# Fitting a helical minibinder to ZraR

The binding site on ZraR, a transcriptional regulatory protein from a bioreactor metagenome, posed a problem of mixed chemistry. A largely helical, hydrophobic surface lay beside a pair of glutamates, so a binder had to cover nonpolar side chains while accommodating negative charge.

Target sequence: MKIEDDTMRKLLEYPWYGNVRELENTVEFMVNMMEYGIINDKALPINIKKKNKTYIKNDKIRTLKEIEQEEIEKAIEFYGNTTEGKAEAANALGIGIATLYRKLK

Starting 94-residue minibinder: SEMIRILREEGRRFLRRLGASPVDQSLFIVVAEILIRMFFGDPSVSPSEAERHIEEGGRFLYRIARRLGLSRRQRRRVYREARRFFREYWRAQQ

A model of the two together, with the target as the first chain:
């Protein structure tokens, strides 16, 4: 078995809600993070390990800058605040890694 | 369910014959199972909706196959087999 049983269970139990994009992003993350042909919890985005998403709705009109920063924060929370996680966040956001680091300053 | 067991056993055999690595086999199977739950968890979808899901699922697994480095010929086989299985799954629910 090259995906560990606990990791498989977490993937199957995660409430995807029909979010095909999130699934594709998760597969990209796992392929990038797996070592020696093994997928374990280290290869899972943090949100899947926790089963919970933190999302705060705001009913006021926000500036484009505020929306951008919120999406950046969500991507980093999903992929992890590690070097590898930030690289995957940048890819999912459609920006370069250098651009992401500049926006985090 | 019995169709999920068939997916795991026959899907892995197909992927092994295709030359996929053990981790790729497991990844394809878990992704296919997730897609089934997403697209066919509600058996009351219309035939036209089902065909859209079948196509979307096949294209998704084709993209995964590309990401995993499978050749164009191998990816096309994954696409066709995925769609065939998803259609059989949906029809078995009817």
């Amino acid at each position: 078995m090259k995906i560990e049983d606990d990791t498989m269970r977490k993937l199957l139990e995660y409430p995807w809600y029909g979010n095909v994009r999130e699934l594709e992003n998760t597969v990209e993350f796992m392929v990038n993070m797996m070592e020696y042909g093994i997928i374990n919890d280290k290869a899972l985005p943090i949100n899947i390990k926790k089963k919970n998403k933190t999302y705060i709705k705001n009913d006021k009109i926000r500036t484009l800058k505020e929306i951008e920063q919120e999406e950046i924060e969500k991507a980093i929370e999903f992929y992890g605040n590690t070097t590898e996680g930030k690289a995957e966040a940048a890819n999912a956001l459609g920006i370069g890694i250098a651009t992401l680091y500049r926006k985090l300053k | 369910s019995e169709m999920i067991r068939i997916l795991r056993e026959e899907g892995r055999r197909f992927l092994r014959r295709l030359g996929a690595s053990p981790v790729d086999q497991s990844l394809f199977i878990v992704v296919a199972e997730i897609l089934i739950r997403m697209f066919f968890g509600d058996p009351s979808v219309s035939p036209s909706e089902a065909e859209r899901h079948i196509e979307e699922g096949g294209r998704f697994l084709y993209r995964i196959a590309r990401r995993l480095g499978l050749s164009r010929r191998q990816r096309r086989r994954v696409y066709r087999e995925a769609r065939r299985f998803f259609r059989e799954y949906w029809r078995a629910q009817q």

All structures and binding outcomes described here came from computation, not experiment.

The binder's second helix lay across target Leu11, Leu12, Trp16 and Leu23, while its third reached target Glu24, Val27, Glu28 and Val31. Each candidate introduced swaps into the baseline, the best binder so far, and only swaps that together improved on it were kept.

## Candidate 1

Glu33His, Ile64Thr and Leu68Glu replaced residues resting against target Leu12, Val27 and Val31, respectively. The set was computed to be highly unfavorable. No reliable binding pose emerged, perhaps because a hydroxyl and a carboxylate made poor partners for two valines.

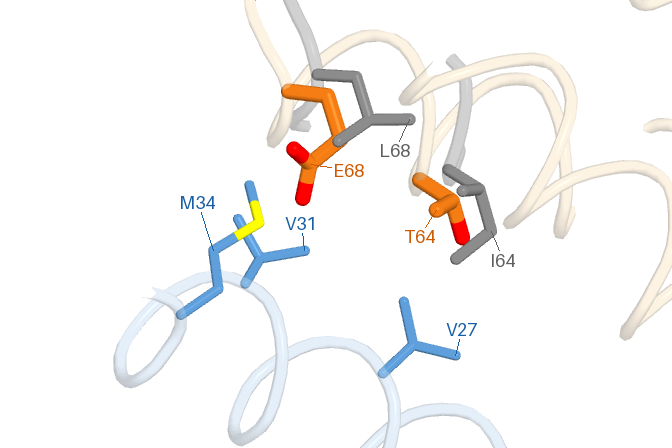
Leu68Glu and Ile64Thr are overlaid on the baseline pose, with old side chains gray, new ones orange, and target Val27, Val31 and Met34 blue. Throughout, dashed lines are the polar contacts of just the one model drawn; the text follows the consensus of the predictions, so the two can differ.

## Candidate 2

Ser26Tyr altered a contact with target Ile3, Ile34Phe one with target Leu11, Trp16 and Leu23, and Glu56Asp a glancing one with target Val20. Together they were predicted to diminish binding sharply. The complex could not be modelled with confidence; either new ring may have crowded the interface.

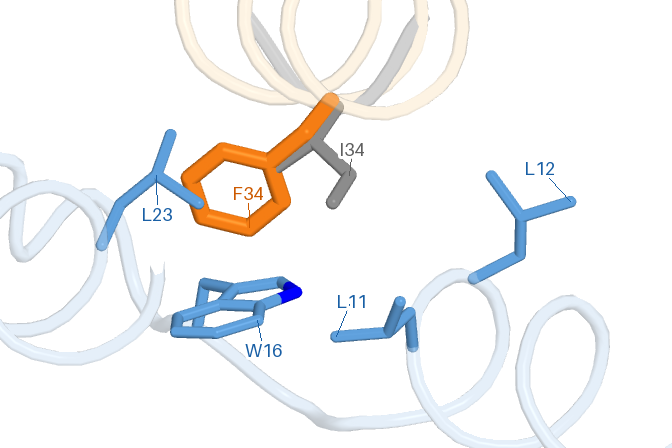
Ile34Phe is superimposed on the baseline pose near target Leu11, Leu12, Trp16 and Leu23.

## Candidate 3

Glu56Arg came with Arg67Lys. Binder Glu56 had grazed target Val20, whereas binder Arg67 had formed a salt bridge with target Glu28, leaned on target Val31 and hydrogen-bonded to target Asn32. This candidate was far inferior by the score.

Position 56 stayed marginal. The lysine kept the salt bridge and met target Glu24, but lost target Val31 and Asn32. Charge alone may not have replaced the reach and hydrogen bonding of arginine's guanidinium group.

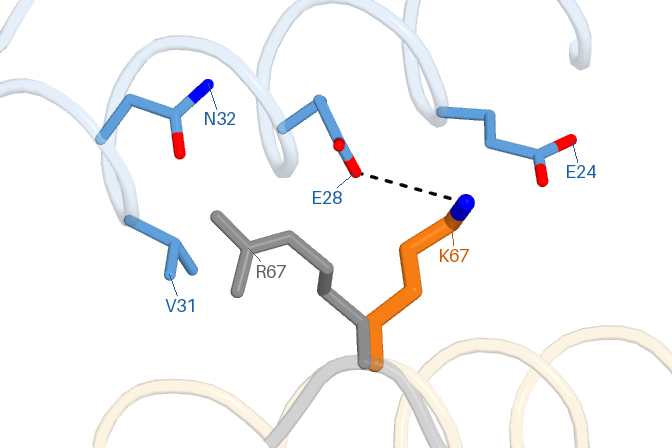
Arg67Lys is shown with target Glu24, Glu28, Val31 and Asn32.

## Candidate 4

Ile34Gln changed the residue nestled among target Leu11, Trp16 and Leu23, and Arg37Ala the one that touched target Leu12 and hydrogen-bonded to its backbone. The pair was predicted to be strongly deleterious. There was no dependable pose, but burying an amide and deleting a hydrogen-bond donor were both plausible costs.

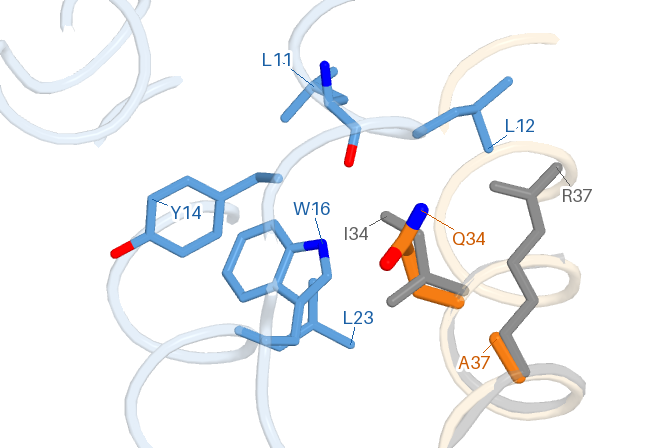
Ile34Gln and Arg37Ala are laid onto the baseline pose beside target Leu11, Leu12, Trp16 and Leu23.

## Candidate 5

Ile34Phe, facing the same hydrophobic cluster, was paired with Phe60Tyr, where the original ring lay against target Val20, Leu23 and Glu24. The combination was computed to be very unfavorable. Without a trustworthy pose, extra bulk at 34 could not be separated from the added hydroxyl at 60.

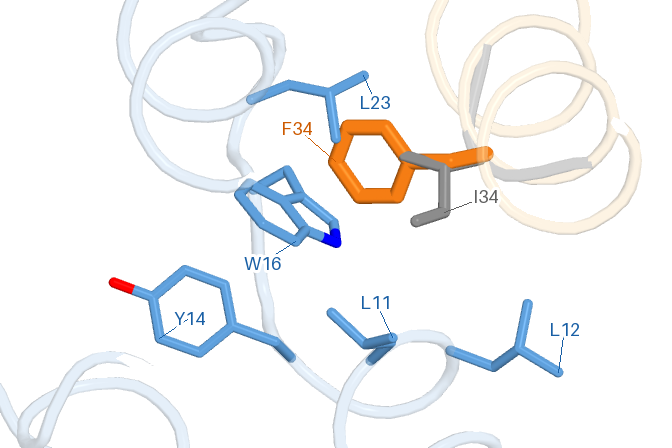
Ile34Phe is placed on the baseline pose among target Leu11, Leu12, Tyr14, Trp16 and Leu23.

## Candidate 6

Arg8Asn and Arg12Gln replaced residues that brushed target Leu12 and Met1, respectively, and Arg67Asp replaced the salt-bridge partner of target Glu28. These swaps were predicted to diminish binding. Neither amide made a lasting contact, and the aspartate sat near target Glu24 and Glu28, probably turning attraction into repulsion.

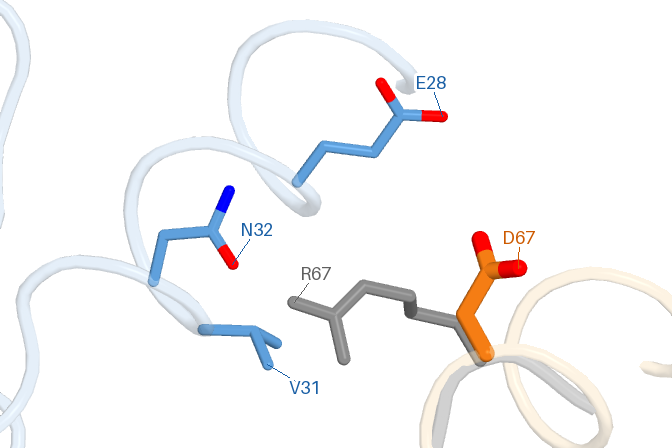
Arg67Asp appears beside target Glu28, Val31 and Asn32.

## Candidate 7

Leu27Gln, Val30Leu and Arg37Trp all fell on the second helix. The leucine had skimmed several nonpolar target residues, including Ile3 and Ile39; the valine had fitted against target Met8, Leu11 and Leu12; and the arginine had bonded to the target backbone. By the score, the result was much inferior. No convincing complex formed, possibly reflecting polarity at 27, crowding at 30 or the loss of arginine at 37.

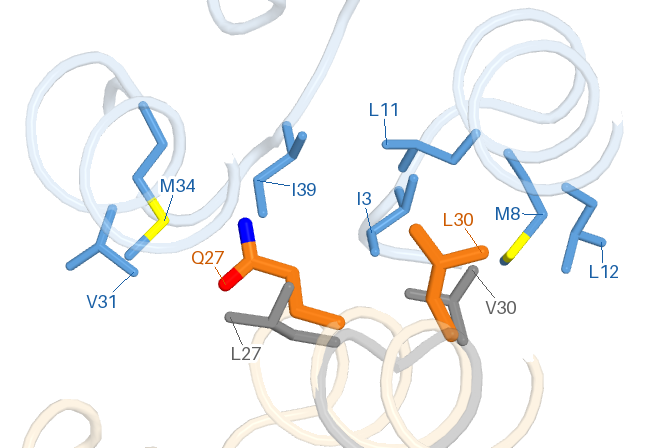
Val30Leu and Leu27Gln are overlaid on the baseline pose near target Ile3, Met8, Leu11, Leu12 and Ile39.

## Candidate 8

Met3Glu and Leu15Phe changed first-helix residues with no persistent target contact. They were predicted to be beneficial, and both entered the baseline.

Neither new residue engaged the target, although binder Leu27 now settled against target Ile3. A subtle adjustment of the binder's fold was conceivable, but the contacts did not reveal which swap mattered.

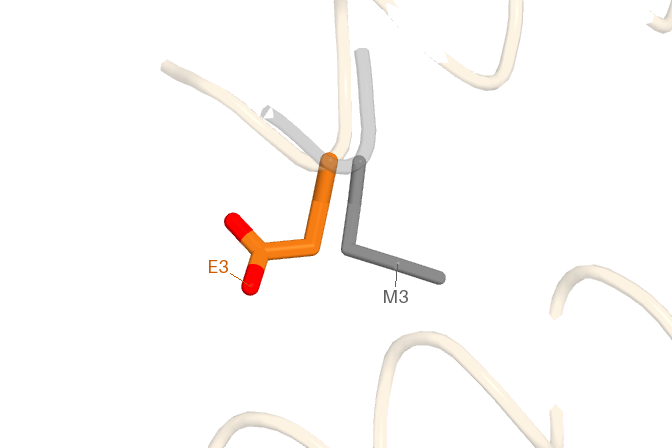
Met3Glu is shown with no target residue near enough to draw.

## Candidate 9

Arg12Lys affected a residue now lacking steady contact, while Ile34Val shortened the one touching target Leu11, Trp16 and Leu23. The pair was predicted to diminish binding greatly.

The lysine remained unengaged, and the valine kept target Trp16 and Leu23 but no longer reached target Leu11. This suggested that losing even one carbon left the cluster underfilled.

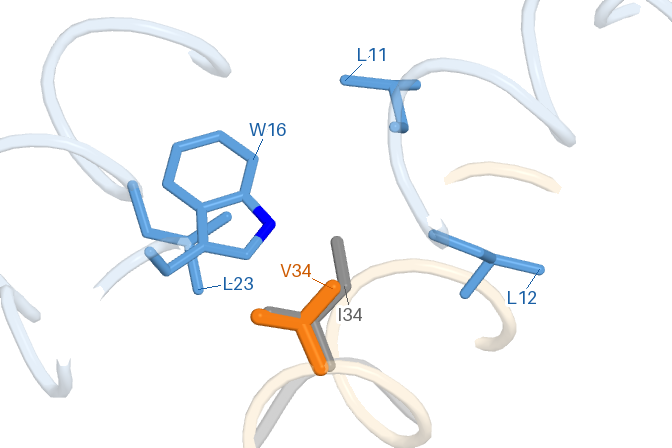
Ile34Val is seen among target Leu11, Leu12, Trp16 and Leu23.

## Candidate 10

Val23Trp enlarged a residue seated against target Lys2, Met34, Gly37 and Ile39. Glu33Ala and Glu56Pro replaced residues touching target Leu12 and, lightly, target Val20. The trio was computed to be strongly unfavorable.

The tryptophan met only target Met1 and Lys2, and binder Val30 and Ala33 lost most or all contact with target Leu12. The proline touched target Phe78 and Tyr79, outside the original site, while the first helix gained contacts with target Ile3, Asp5 and Met8. An oversized ring or a helix-distorting proline may have rearranged the complex.

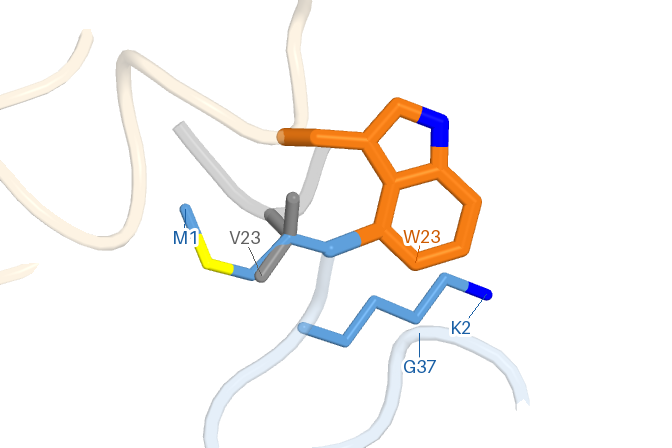
Val23Trp is shown near target Met1, Lys2 and Gly37, with the old binder laid onto the new pose.

## Candidate 11

Ala20Val changed a loop residue without a regular target partner, and Leu35Ile a residue adjoining target Leu23. The swaps were predicted to be highly deleterious. The pose was uncertain, so contacts offered no explanation, though branching near the backbone might have strained the loop or helix.

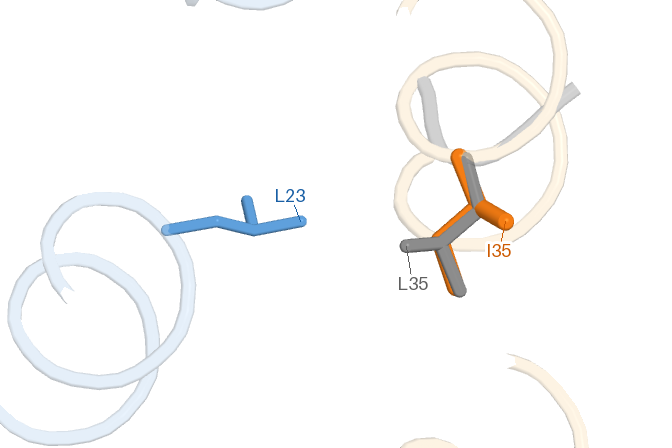
Leu35Ile is drawn with target Leu23.

## Candidate 12

Arg37Lys, Phe60Tyr and Leu68Val altered, respectively, the hydrogen-bond donor to target Leu12, the ring against target Val20, Leu23 and Glu24, and a partner of target Val31. The candidate was far inferior by the score and could not be placed reliably. Each swap was conservative, suggesting that exact shape or bonding pattern mattered at one or more of these positions.

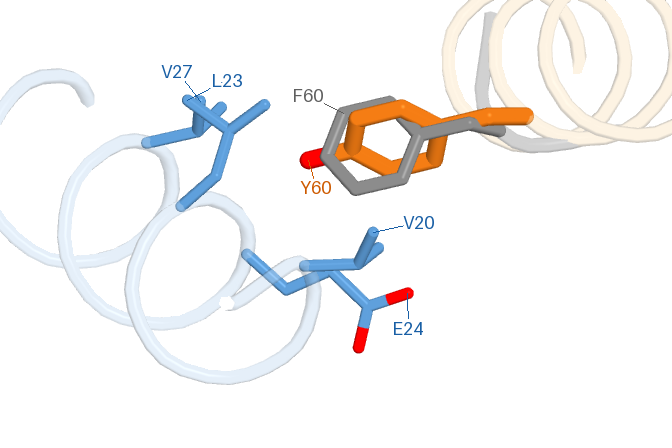
Phe60Tyr appears with target Val20, Leu23, Glu24 and Val27.

## Candidate 13

Glu2Arg, at a position without steady contact, accompanied Val23Glu, where valine had met target Lys2, Met34, Gly37 and Ile39. This pairing was computed to be very unfavorable.

The arginine found no partner, the new glutamate retained only target Lys2, and binder Val30 lost target Leu12. A nearby lysine apparently did not compensate for the lost nonpolar packing.

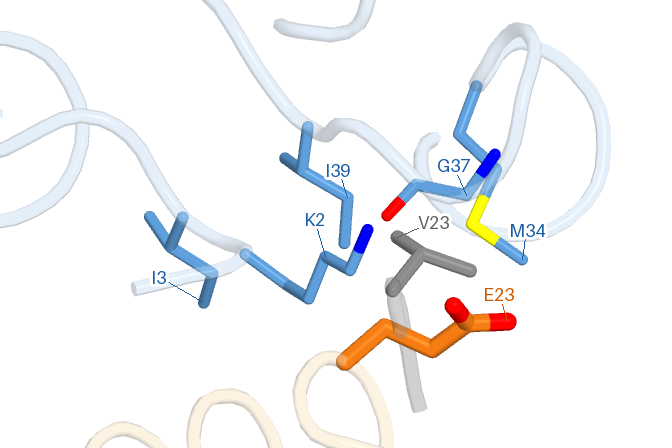
Val23Glu is shown beside target Lys2, Ile3, Met34, Gly37 and Ile39.

## Candidate 14

Leu35Ala trimmed a partner of target Leu23, and Arg37Val replaced the donor to the backbone of target Leu12. They were predicted to diminish binding severely. No pose was secure, and reduced packing, the missing hydrogen bond or both could have been responsible.

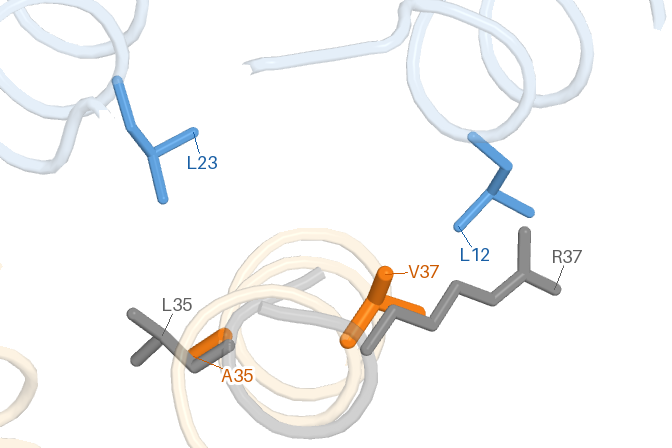
Arg37Val and Leu35Ala are superimposed on the baseline pose by target Leu12 and Leu23.

## Candidate 15

Val23Ala, Ser26Glu and Val30Leu changed successive helical turns whose target partners included Ile39, Ile3 and Leu11, respectively. The set was predicted to be strongly deleterious. The binder's placement was unresolved; a gap at 23, buried charge at 26 or excess bulk at 30 might have contributed.

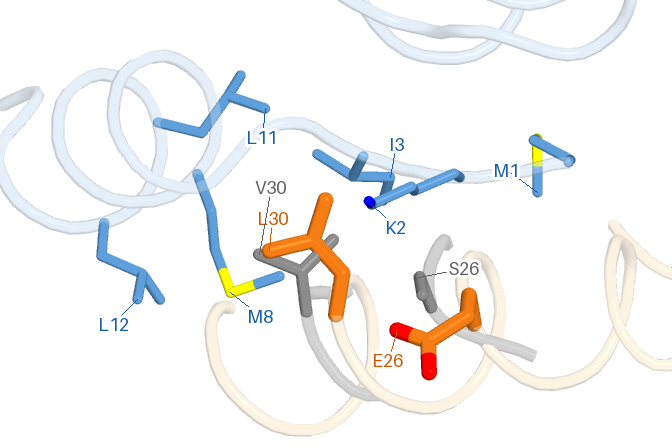
Val30Leu and Ser26Glu are drawn near target Ile3, Met8, Leu11 and Leu12.

## Candidate 16

Arg16Glu and Gly58Ala changed residues without lasting target contacts, while Phe60Leu replaced the ring against target Val20, Leu23 and Glu24. The swaps were predicted to boost binding, and all three were kept.

The leucine preserved the same partners, and the other two residues remained unengaged. Leucine may have fitted more easily, or alanine may have steadied the third helix, but no swap was tested alone.

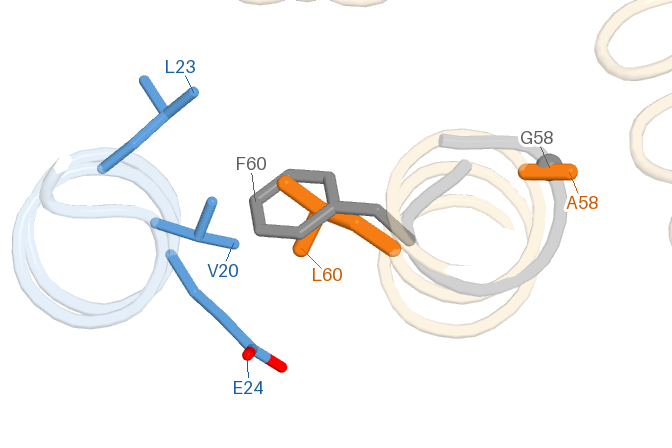
Phe60Leu and Gly58Ala are shown with target Val20, Leu23 and Glu24.

## The final design

Candidate 16 was the best overall, carrying Met3Glu, Leu15Phe, Arg16Glu, Gly58Ala and Phe60Leu. It was superior to the start by the score, and its interface was predicted with confidence.

Final sequence: SEEIRILREEGRRFFERLGASPVDQSLFIVVAEILIRMFFGDPSVSPSEAERHIEEGARLLYRIARRLGLSRRQRRRVYREARRFFREYWRAQQ

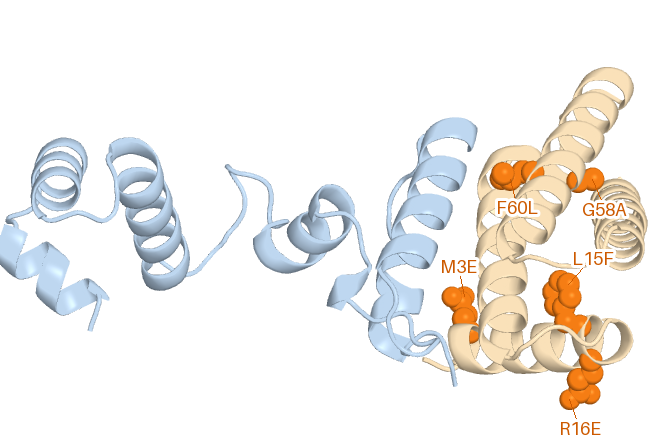
The final complex shows the target in pale blue and the binder in pale orange, with side chains changed from the start as orange spheres.

## What the predictions favored

Because swaps came in groups, preferences at single positions remained inferences. The predictions favored a closely fitted nonpolar stripe on the binder's second helix: valines at 23 and 30, leucines at 27 and 35, and isoleucine at 34, beside the untested Met38 and Phe39. Binder Leu60, Ile64 and Leu68 continued this surface, with no aromatic ring required at 60.

Arginines supplied the polar contacts: binder Arg37 to the backbone of target Leu12, binder Arg67 to target Glu28 and Asn32, and the untested binder Arg63 to target Glu24.

The predictions disfavored candidates that resized binder positions 23, 30 or 34, put polar groups on the nonpolar face, replaced Arg37 or Arg67, or set an acid against the target's glutamates. They favored preserving the interface chemistry, with most retained swaps lying outside the contact surface.